Side-chain choices for a nanobody against an Enterococcus RelE/StbE toxin

A binder for this site on the RelE/StbE family addiction module toxin from Enterococcus faced a mixed chemical problem. Hydrophobic side chains on the toxin's helices lay among lysines and acidic residues, beside a strand that offered backbone hydrogen bonds. Covering such a surface means shielding its greasy parts from water without leaving buried polar groups short of partners.

The target sequence was: MLNYRTTKRFDKDVKKLIKQGKPLEKLQTAMDLLINEEELGQEYKLHPLEPKNQIPKRWDMHIGGQSSDWVVIFYYEFEKNTIIFERTGSHSELFK

The starting nanobody was: QVQLVESGGGLVQPGGSLRLSCAASGFRFMLYSMNWVRQPPGKGLEWVSDISLDGFDTTYVDSVEGRFTIIRDNDKKMVYLQMTSLKTEDTAVYYCAKDSGGEPLEGLHHEGQGTQVTVSS

A model of the two together, with the target as the first chain:
Amino acid sequence: MLNYRTTKRFDKDVKKLIKQGKPLEKLQTAMDLLINEEELGQEYKLHPLEPKNQIPKRWDMHIGGQSSDWVVIFYYEFEKNTIIFERTGSHSELFK
Amino acid sequence: QVQLVESGGGLVQPGGSLRLSCAASGFRFMLYSMNWVRQPPGKGLEWVSDISLDGFDTTYVDSVEGRFTIIRDNDKKMVYLQMTSLKTEDTAVYYCAKDSGGEPLEGLHHEGQGTQVTVSS
């Protein structure tokens, strides 16, 4: 089980999703899977975020189901046994 | 059903301390910034403090900064307000509130009955 942190930007992203009426259960389920180091189903489409040479490496996880653009962006600080939630929301909005 | 239940208030002398508790249920607690607000006698609501999702970023109204500490426990779904160096102007009913993305005081809807803090010599 990892410790977790959220960035200020992640917290603002979540406030936006609340205003949009997004189903927060999906976000909490995804975060719980990552915090508890559980196996992810293929539907999450976990992959490294470009550019792949970032330090620390960033990960992109799709959480809104098939055809959804809703992602969580995170990275690890393994020396501190910690996952850092950096961004969440529409992929197109986060990477424009 | 969203529920927020405040407790821990009481009568204290100036300079005293209290710890308020708020038990939360019925919503995804870890995904909401949490707040304390208060209502002094005969006055409107005043925002007191908030805390980030992970509990590491806190802010306070100037009048309580350095005296009050907001803490959250996401496993137990609890928010606390540790109050020290209490003053008579801290006398109020205290409420916790979840932050749904707006200012807590702009049309604030507190869910609980609150807990009374009375500071009197």

All structures here were computed, and each verdict on binding is a prediction from the modeled interface, with nothing measured. Residues are numbered sequentially along each chain, without an antibody numbering scheme. Each candidate was made from, and compared with, the best design up to that point, called the parent.

In the starting model, binder residues R28, M30, L31 and Y32 lay mainly against the target's helices, while L53, D54 and F56 covered the target from R5 to V14. Binder N74 hydrogen-bonded to target Y4, and binder D99 formed a salt bridge with target K15.

The first candidate, L31→I, ranked far worse than the start. The binder's leucine had rested against target L24, L27 and Q28, and with isoleucine there was no reliable model of the complex from which to read new contacts. The two residues are equal in size, but isoleucine branches closer to the backbone, which suggested that shape mattered here as well as hydrophobicity.

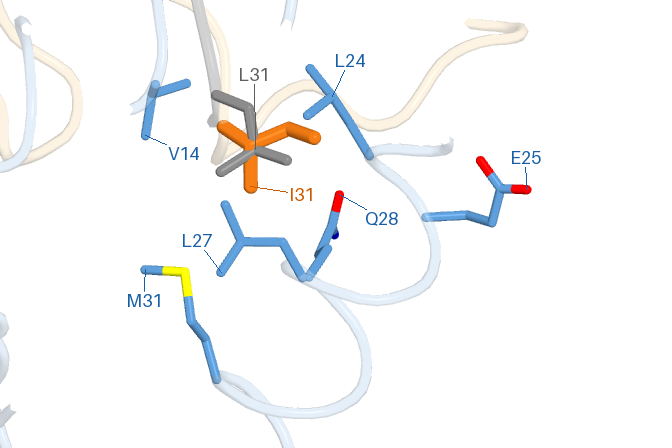
Binder edit L31→I near target L24, L27 and Q28, with the old side chain gray, the new one orange and target residues blue. Dashes in these pictures mark polar contacts in a single prediction; the discussion ignores those that don't recur across predictions.

H109→D ranked better and was carried forward. Neither the histidine nor the aspartate kept up any contact with the target, so contacts did not explain the gain. A more negative binder might suit a site rich in lysines, but that was only a guess.

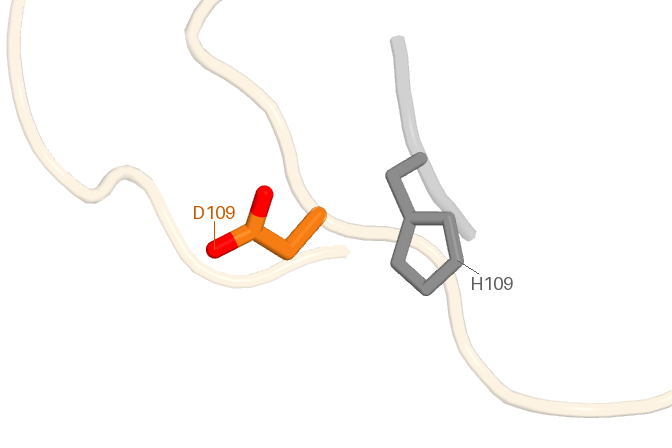
Binder edit H109→D, with the old binder laid onto the new pose and no target residue near enough to draw.

With L31→V, the candidate ranked far worse. In the new parent, L31 reached target M31 as well as L24, L27 and Q28. Valine, a carbon shorter, kept the others but lost M31, and new contacts from binder M30 to target M31 and binder D57 to target K8 did not compensate. Valine branches early just as isoleucine does, so both results pointed to a need for leucine's more distant fork.

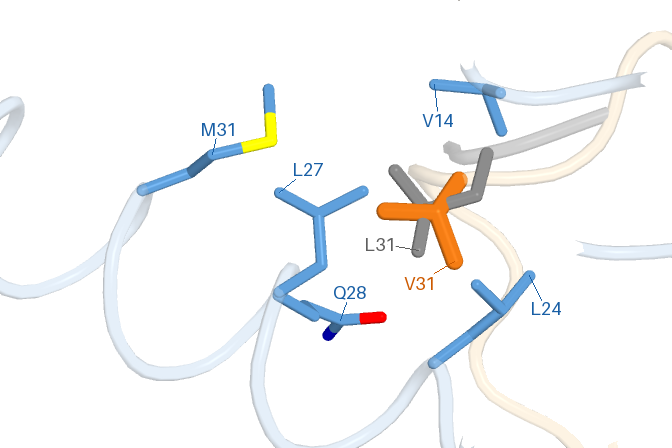
Binder edit L31→V among target V14, L24, L27, Q28 and M31.

The R28→T candidate ranked better and became the parent. Arginine had lain against target E25 and Q28, although its starting salt bridge to E25 was already absent from the H109→D model. Threonine kept both neighbors and added target L24. A compact side chain bearing a methyl and a hydroxyl probably suited this partly greasy, partly polar spot more than a long, flexible cation did.

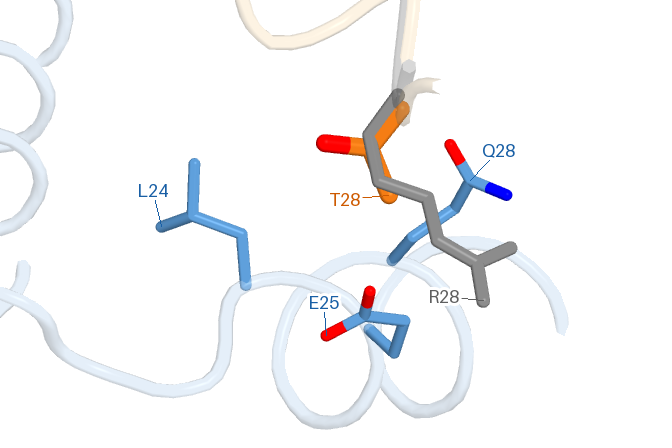
Binder edit R28→T beside target L24, E25 and Q28.

D57→E left the ranking about the same, and the parent was kept. The binder's aspartate only grazed target K8, whereas the longer glutamate settled against it. No salt bridge appeared despite the opposite charges, and closer contact with that lysine seemed to be worth little by itself.

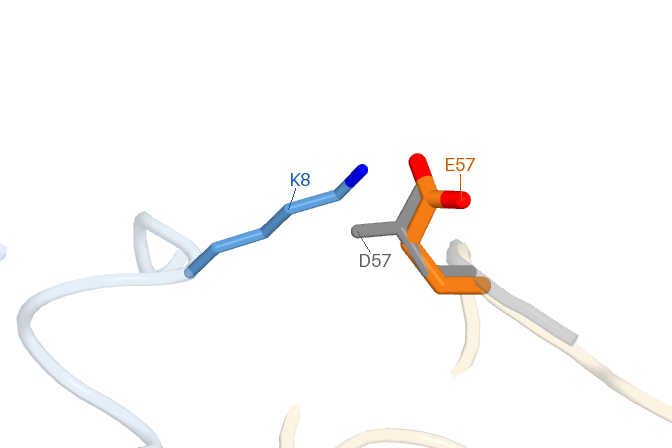
Binder edit D57→E next to target K8.

Together, T28→I + Y32→S ranked worse. Isoleucine met the same target residues as threonine, L24, E25 and Q28, but serine gave up the tyrosine's contacts with target I18 and L24. Binder M30 also traded target Q28 for M31. Losing the aromatic ring looked the likelier cause, though this pair alone could not separate the edits.

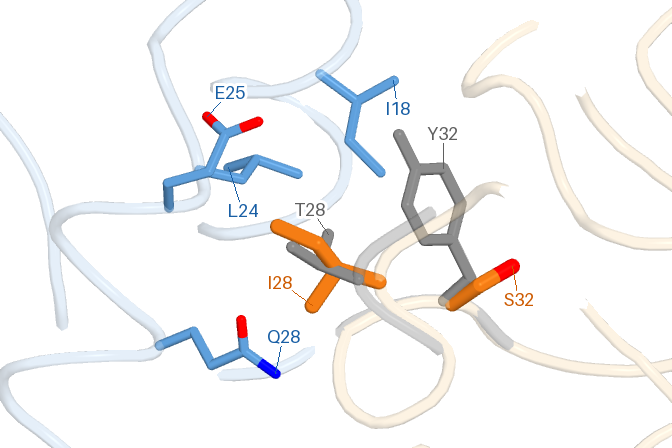
Binder edits T28→I + Y32→S with target I18, L24, E25 and Q28.

D54→T produced a candidate that ranked far worse. The binder's aspartate had formed a salt bridge with target R5 and a hydrogen bond to the backbone of target T6. Threonine lay against target Y4, R5 and T6 but made neither bond. Binder L53 also lost its backbone hydrogen bond to target D11, and binder T28 lost touch with target L24. The carboxylate may therefore have helped position the whole loop along the strand.

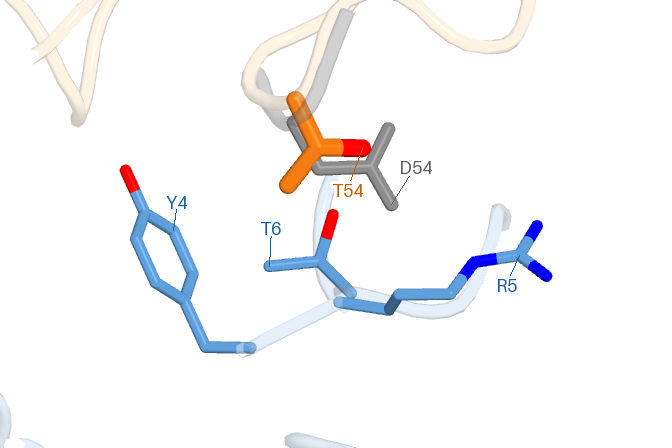
Binder edit D54→T alongside target Y4, R5 and T6.

The pair L31→V + L53→D ranked far worse, and the complex could not be modeled with confidence. In the parent, L31 sat against target L24, L27, Q28 and M31, while L53 covered target F10, D11 and V14. An aspartate among those hydrophobic residues and beside another acid would be expected to be costly. However, L31→V had already caused a large drop alone, so the share due to L53→D was unknown.

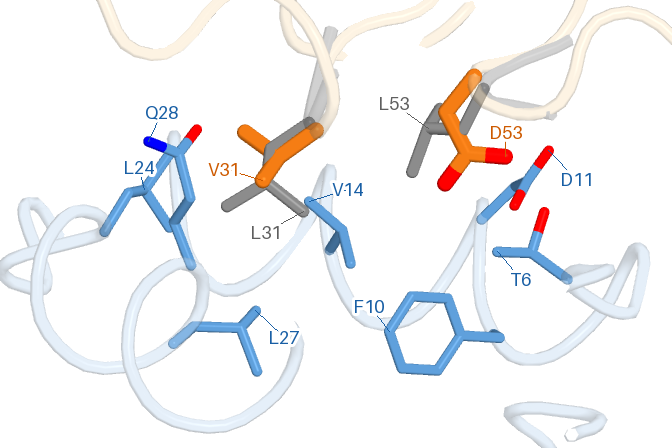
Binder edits L31→V + L53→D laid onto the earlier design's pose, near target F10, D11, V14, L24 and L27.

Y32→L ranked far worse than the parent. The binder's tyrosine had spanned target I18 and L24, whereas leucine touched only I18. Hydrophobic character alone was apparently insufficient, perhaps because a short, forked side chain could not bridge those residues as the flat ring did.

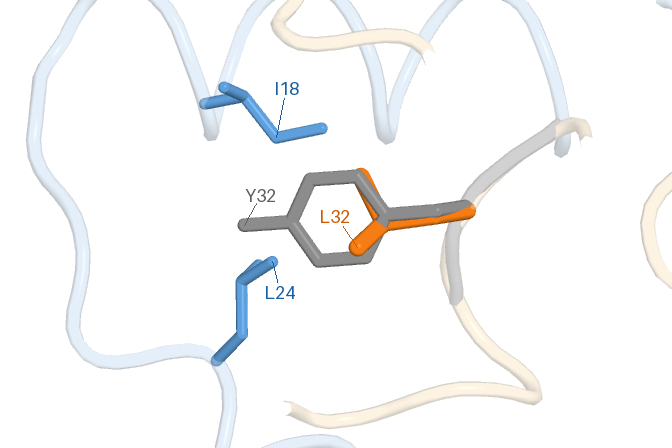
Binder edit Y32→L with target I18 and L24.

On its own, Y32→S ranked worse. Serine again lost target I18 and L24, while binder L31 picked up target V14. This edit was thus enough to give a drop like that of the earlier pair, with no need to blame T28→I. Serine also cost less than leucine despite touching less of the target, an order that the contacts at this position did not explain.

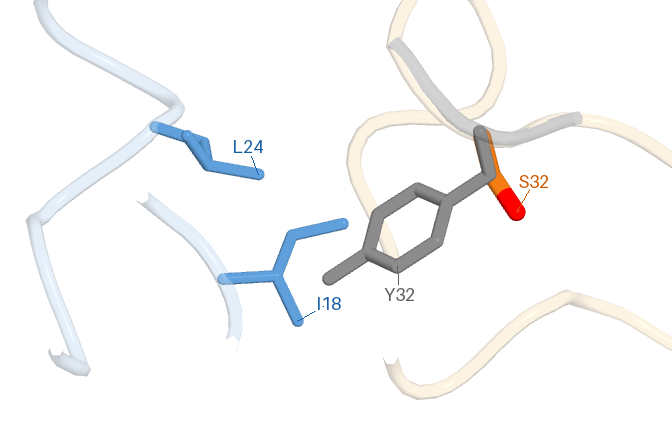
Binder edit Y32→S with target I18 and L24.

The candidate carrying L53→F ranked far worse. Phenylalanine kept the leucine's contacts with target F10, D11 and V14 and added T6, but the backbone hydrogen bond to D11 disappeared. The larger ring probably nudged the loop out of bonding geometry. A side-chain edit can cost a backbone interaction even as it touches more of the target.

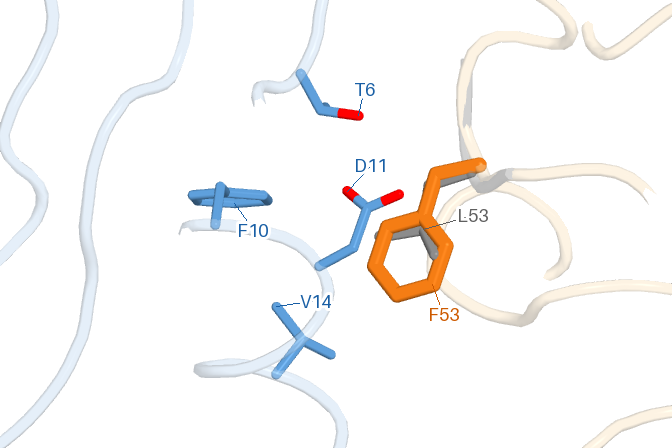
Binder edit L53→F among target T6, F10, D11 and V14.

For L31→K, the ranking was far worse. Where leucine had fitted against target L24, L27, Q28 and M31, lysine gave no dependable bound arrangement. Burying a charge in that mostly nonpolar patch would be expected to carry a penalty, and lysine also lacks the forked tip that the isoleucine and valine results had pointed to.

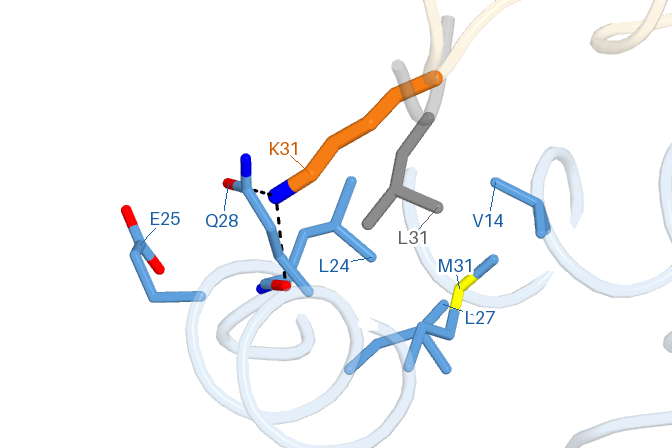
Binder edit L31→K near target L24, L27, Q28 and M31.

S52→G ranked about level with the parent and was not kept. Serine and glycine each only brushed target D11, and binder T28 lost its contact with target L24 at no evident cost. The serine hydroxyl seemed to contribute little. The result also cautioned against crediting the earlier R28→T gain wholly to the L24 contact.

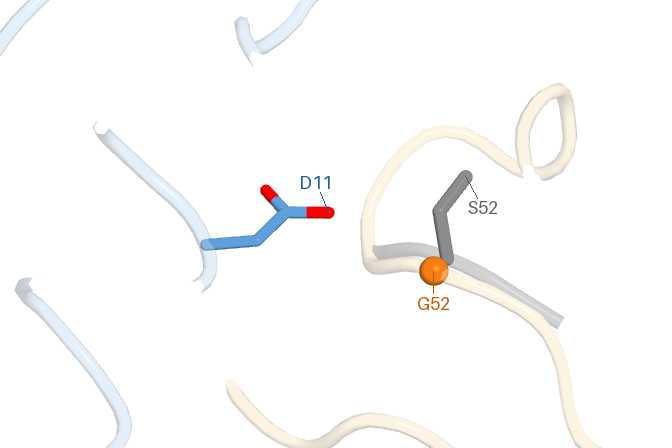
Binder edit S52→G beside target D11.

Combining D54→Q + S100→L gave a candidate that ranked far worse. Like threonine before it, glutamine touched target Y4, R5 and T6 without the salt bridge or the backbone hydrogen bond, and binder L53 again lost its bond to target D11. At binder position 100, serine and leucine alike only skimmed target I18 and K19. A new salt bridge from binder D57 to target K8 and a contact from binder M30 to target M31 did not rescue the design. The resemblance to D54→T made D54→Q the main suspect, although it was not tested alone.

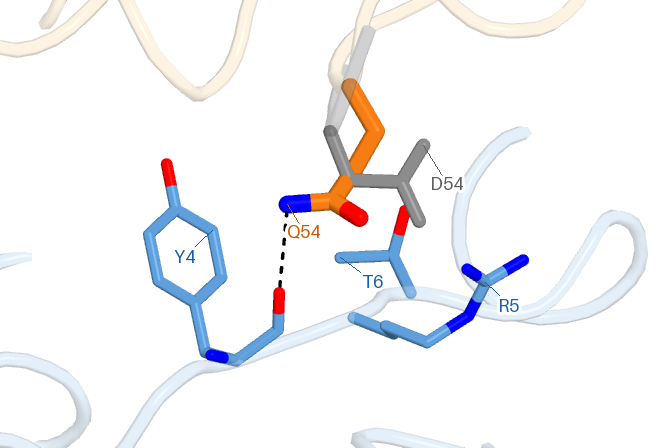
Binder edit D54→Q alongside target Y4, R5 and T6.

With Y32→R, the candidate ranked worse. Arginine kept the tyrosine's contact with target I18 but lost L24, as every replacement here had, suggesting that the ring was valuable for covering both. The contacts did not explain why arginine cost less than leucine.

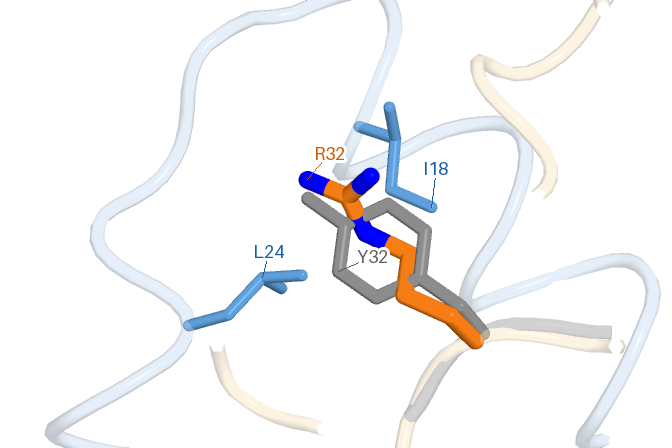
Binder edit Y32→R with target I18 and L24.

D57→R + P104→G ranked better, and both edits were kept. Where the binder's aspartate had hardly reached target K8, arginine lay against it, hydrogen-bonded to the backbone of target T6 and T7, and formed a salt bridge with target D11. Binder M30 also gained target M31. Arginine's length and multiple hydrogen-bond donors plausibly let it reach past the lysine to backbone carbonyls and an acid. Neither proline nor glycine at binder position 104 had a lasting target contact, but a change in loop flexibility could have contributed, so the gain belonged to the pair.

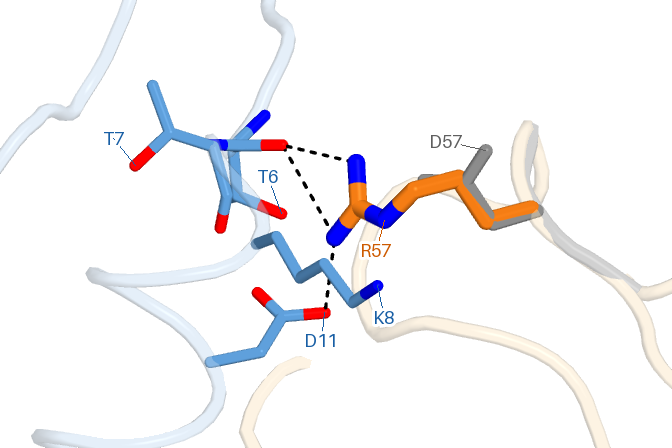
Binder edit D57→R among target T6, T7, K8 and D11.

The best design overall carried R28→T + D57→R + P104→G + H109→D and ranked far better than the start, with a confidently predicted interface. Its sequence was: QVQLVESGGGLVQPGGSLRLSCAASGFTFMLYSMNWVRQPPGKGLEWVSDISLDGFRTTYVDSVEGRFTIIRDNDKKMVYLQMTSLKTEDTAVYYCAKDSGGEGLEGLDHEGQGTQVTVSS

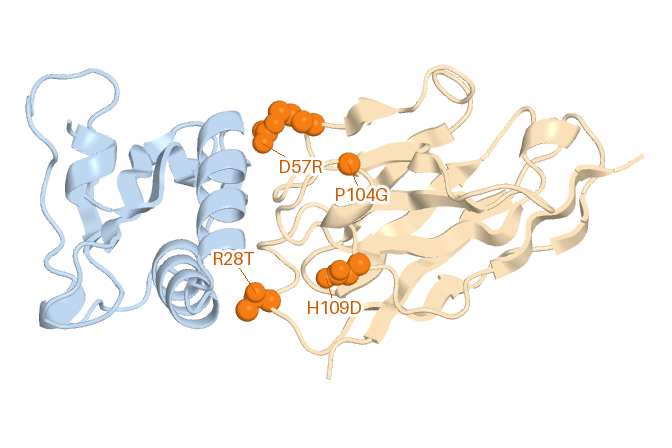
The whole final complex, with the target pale blue, the binder pale orange and the side chains that differ from the start as orange spheres.

Against this target, the predictions favored closely fitted hydrophobic side chains: leucine at binder position 31 against target L24, L27 and M31, tyrosine at 32 across target I18 and L24, and leucine at 53 over target F10 and V14. Beside these, they favored aspartate at binder position 54, which kept its hydrogen bond to the target's T6 backbone in the final model, though its salt bridge to R5 was no longer seen. Threonine was preferred to arginine at binder position 28, and arginine at 57, tested only alongside glycine at 104, supplied partners for target D11 and the nearby backbone. Aspartate at 109 helped for no visible reason. Binder M30, F56, N74 and D99 also made contacts but were never varied.

The predictions argued against early branching or a positive charge at binder position 31, giving up the ring at 32, extra bulk at 53 and neutral replacements at 54. Touching more of the target did not pay when it came at the expense of backbone hydrogen bonds.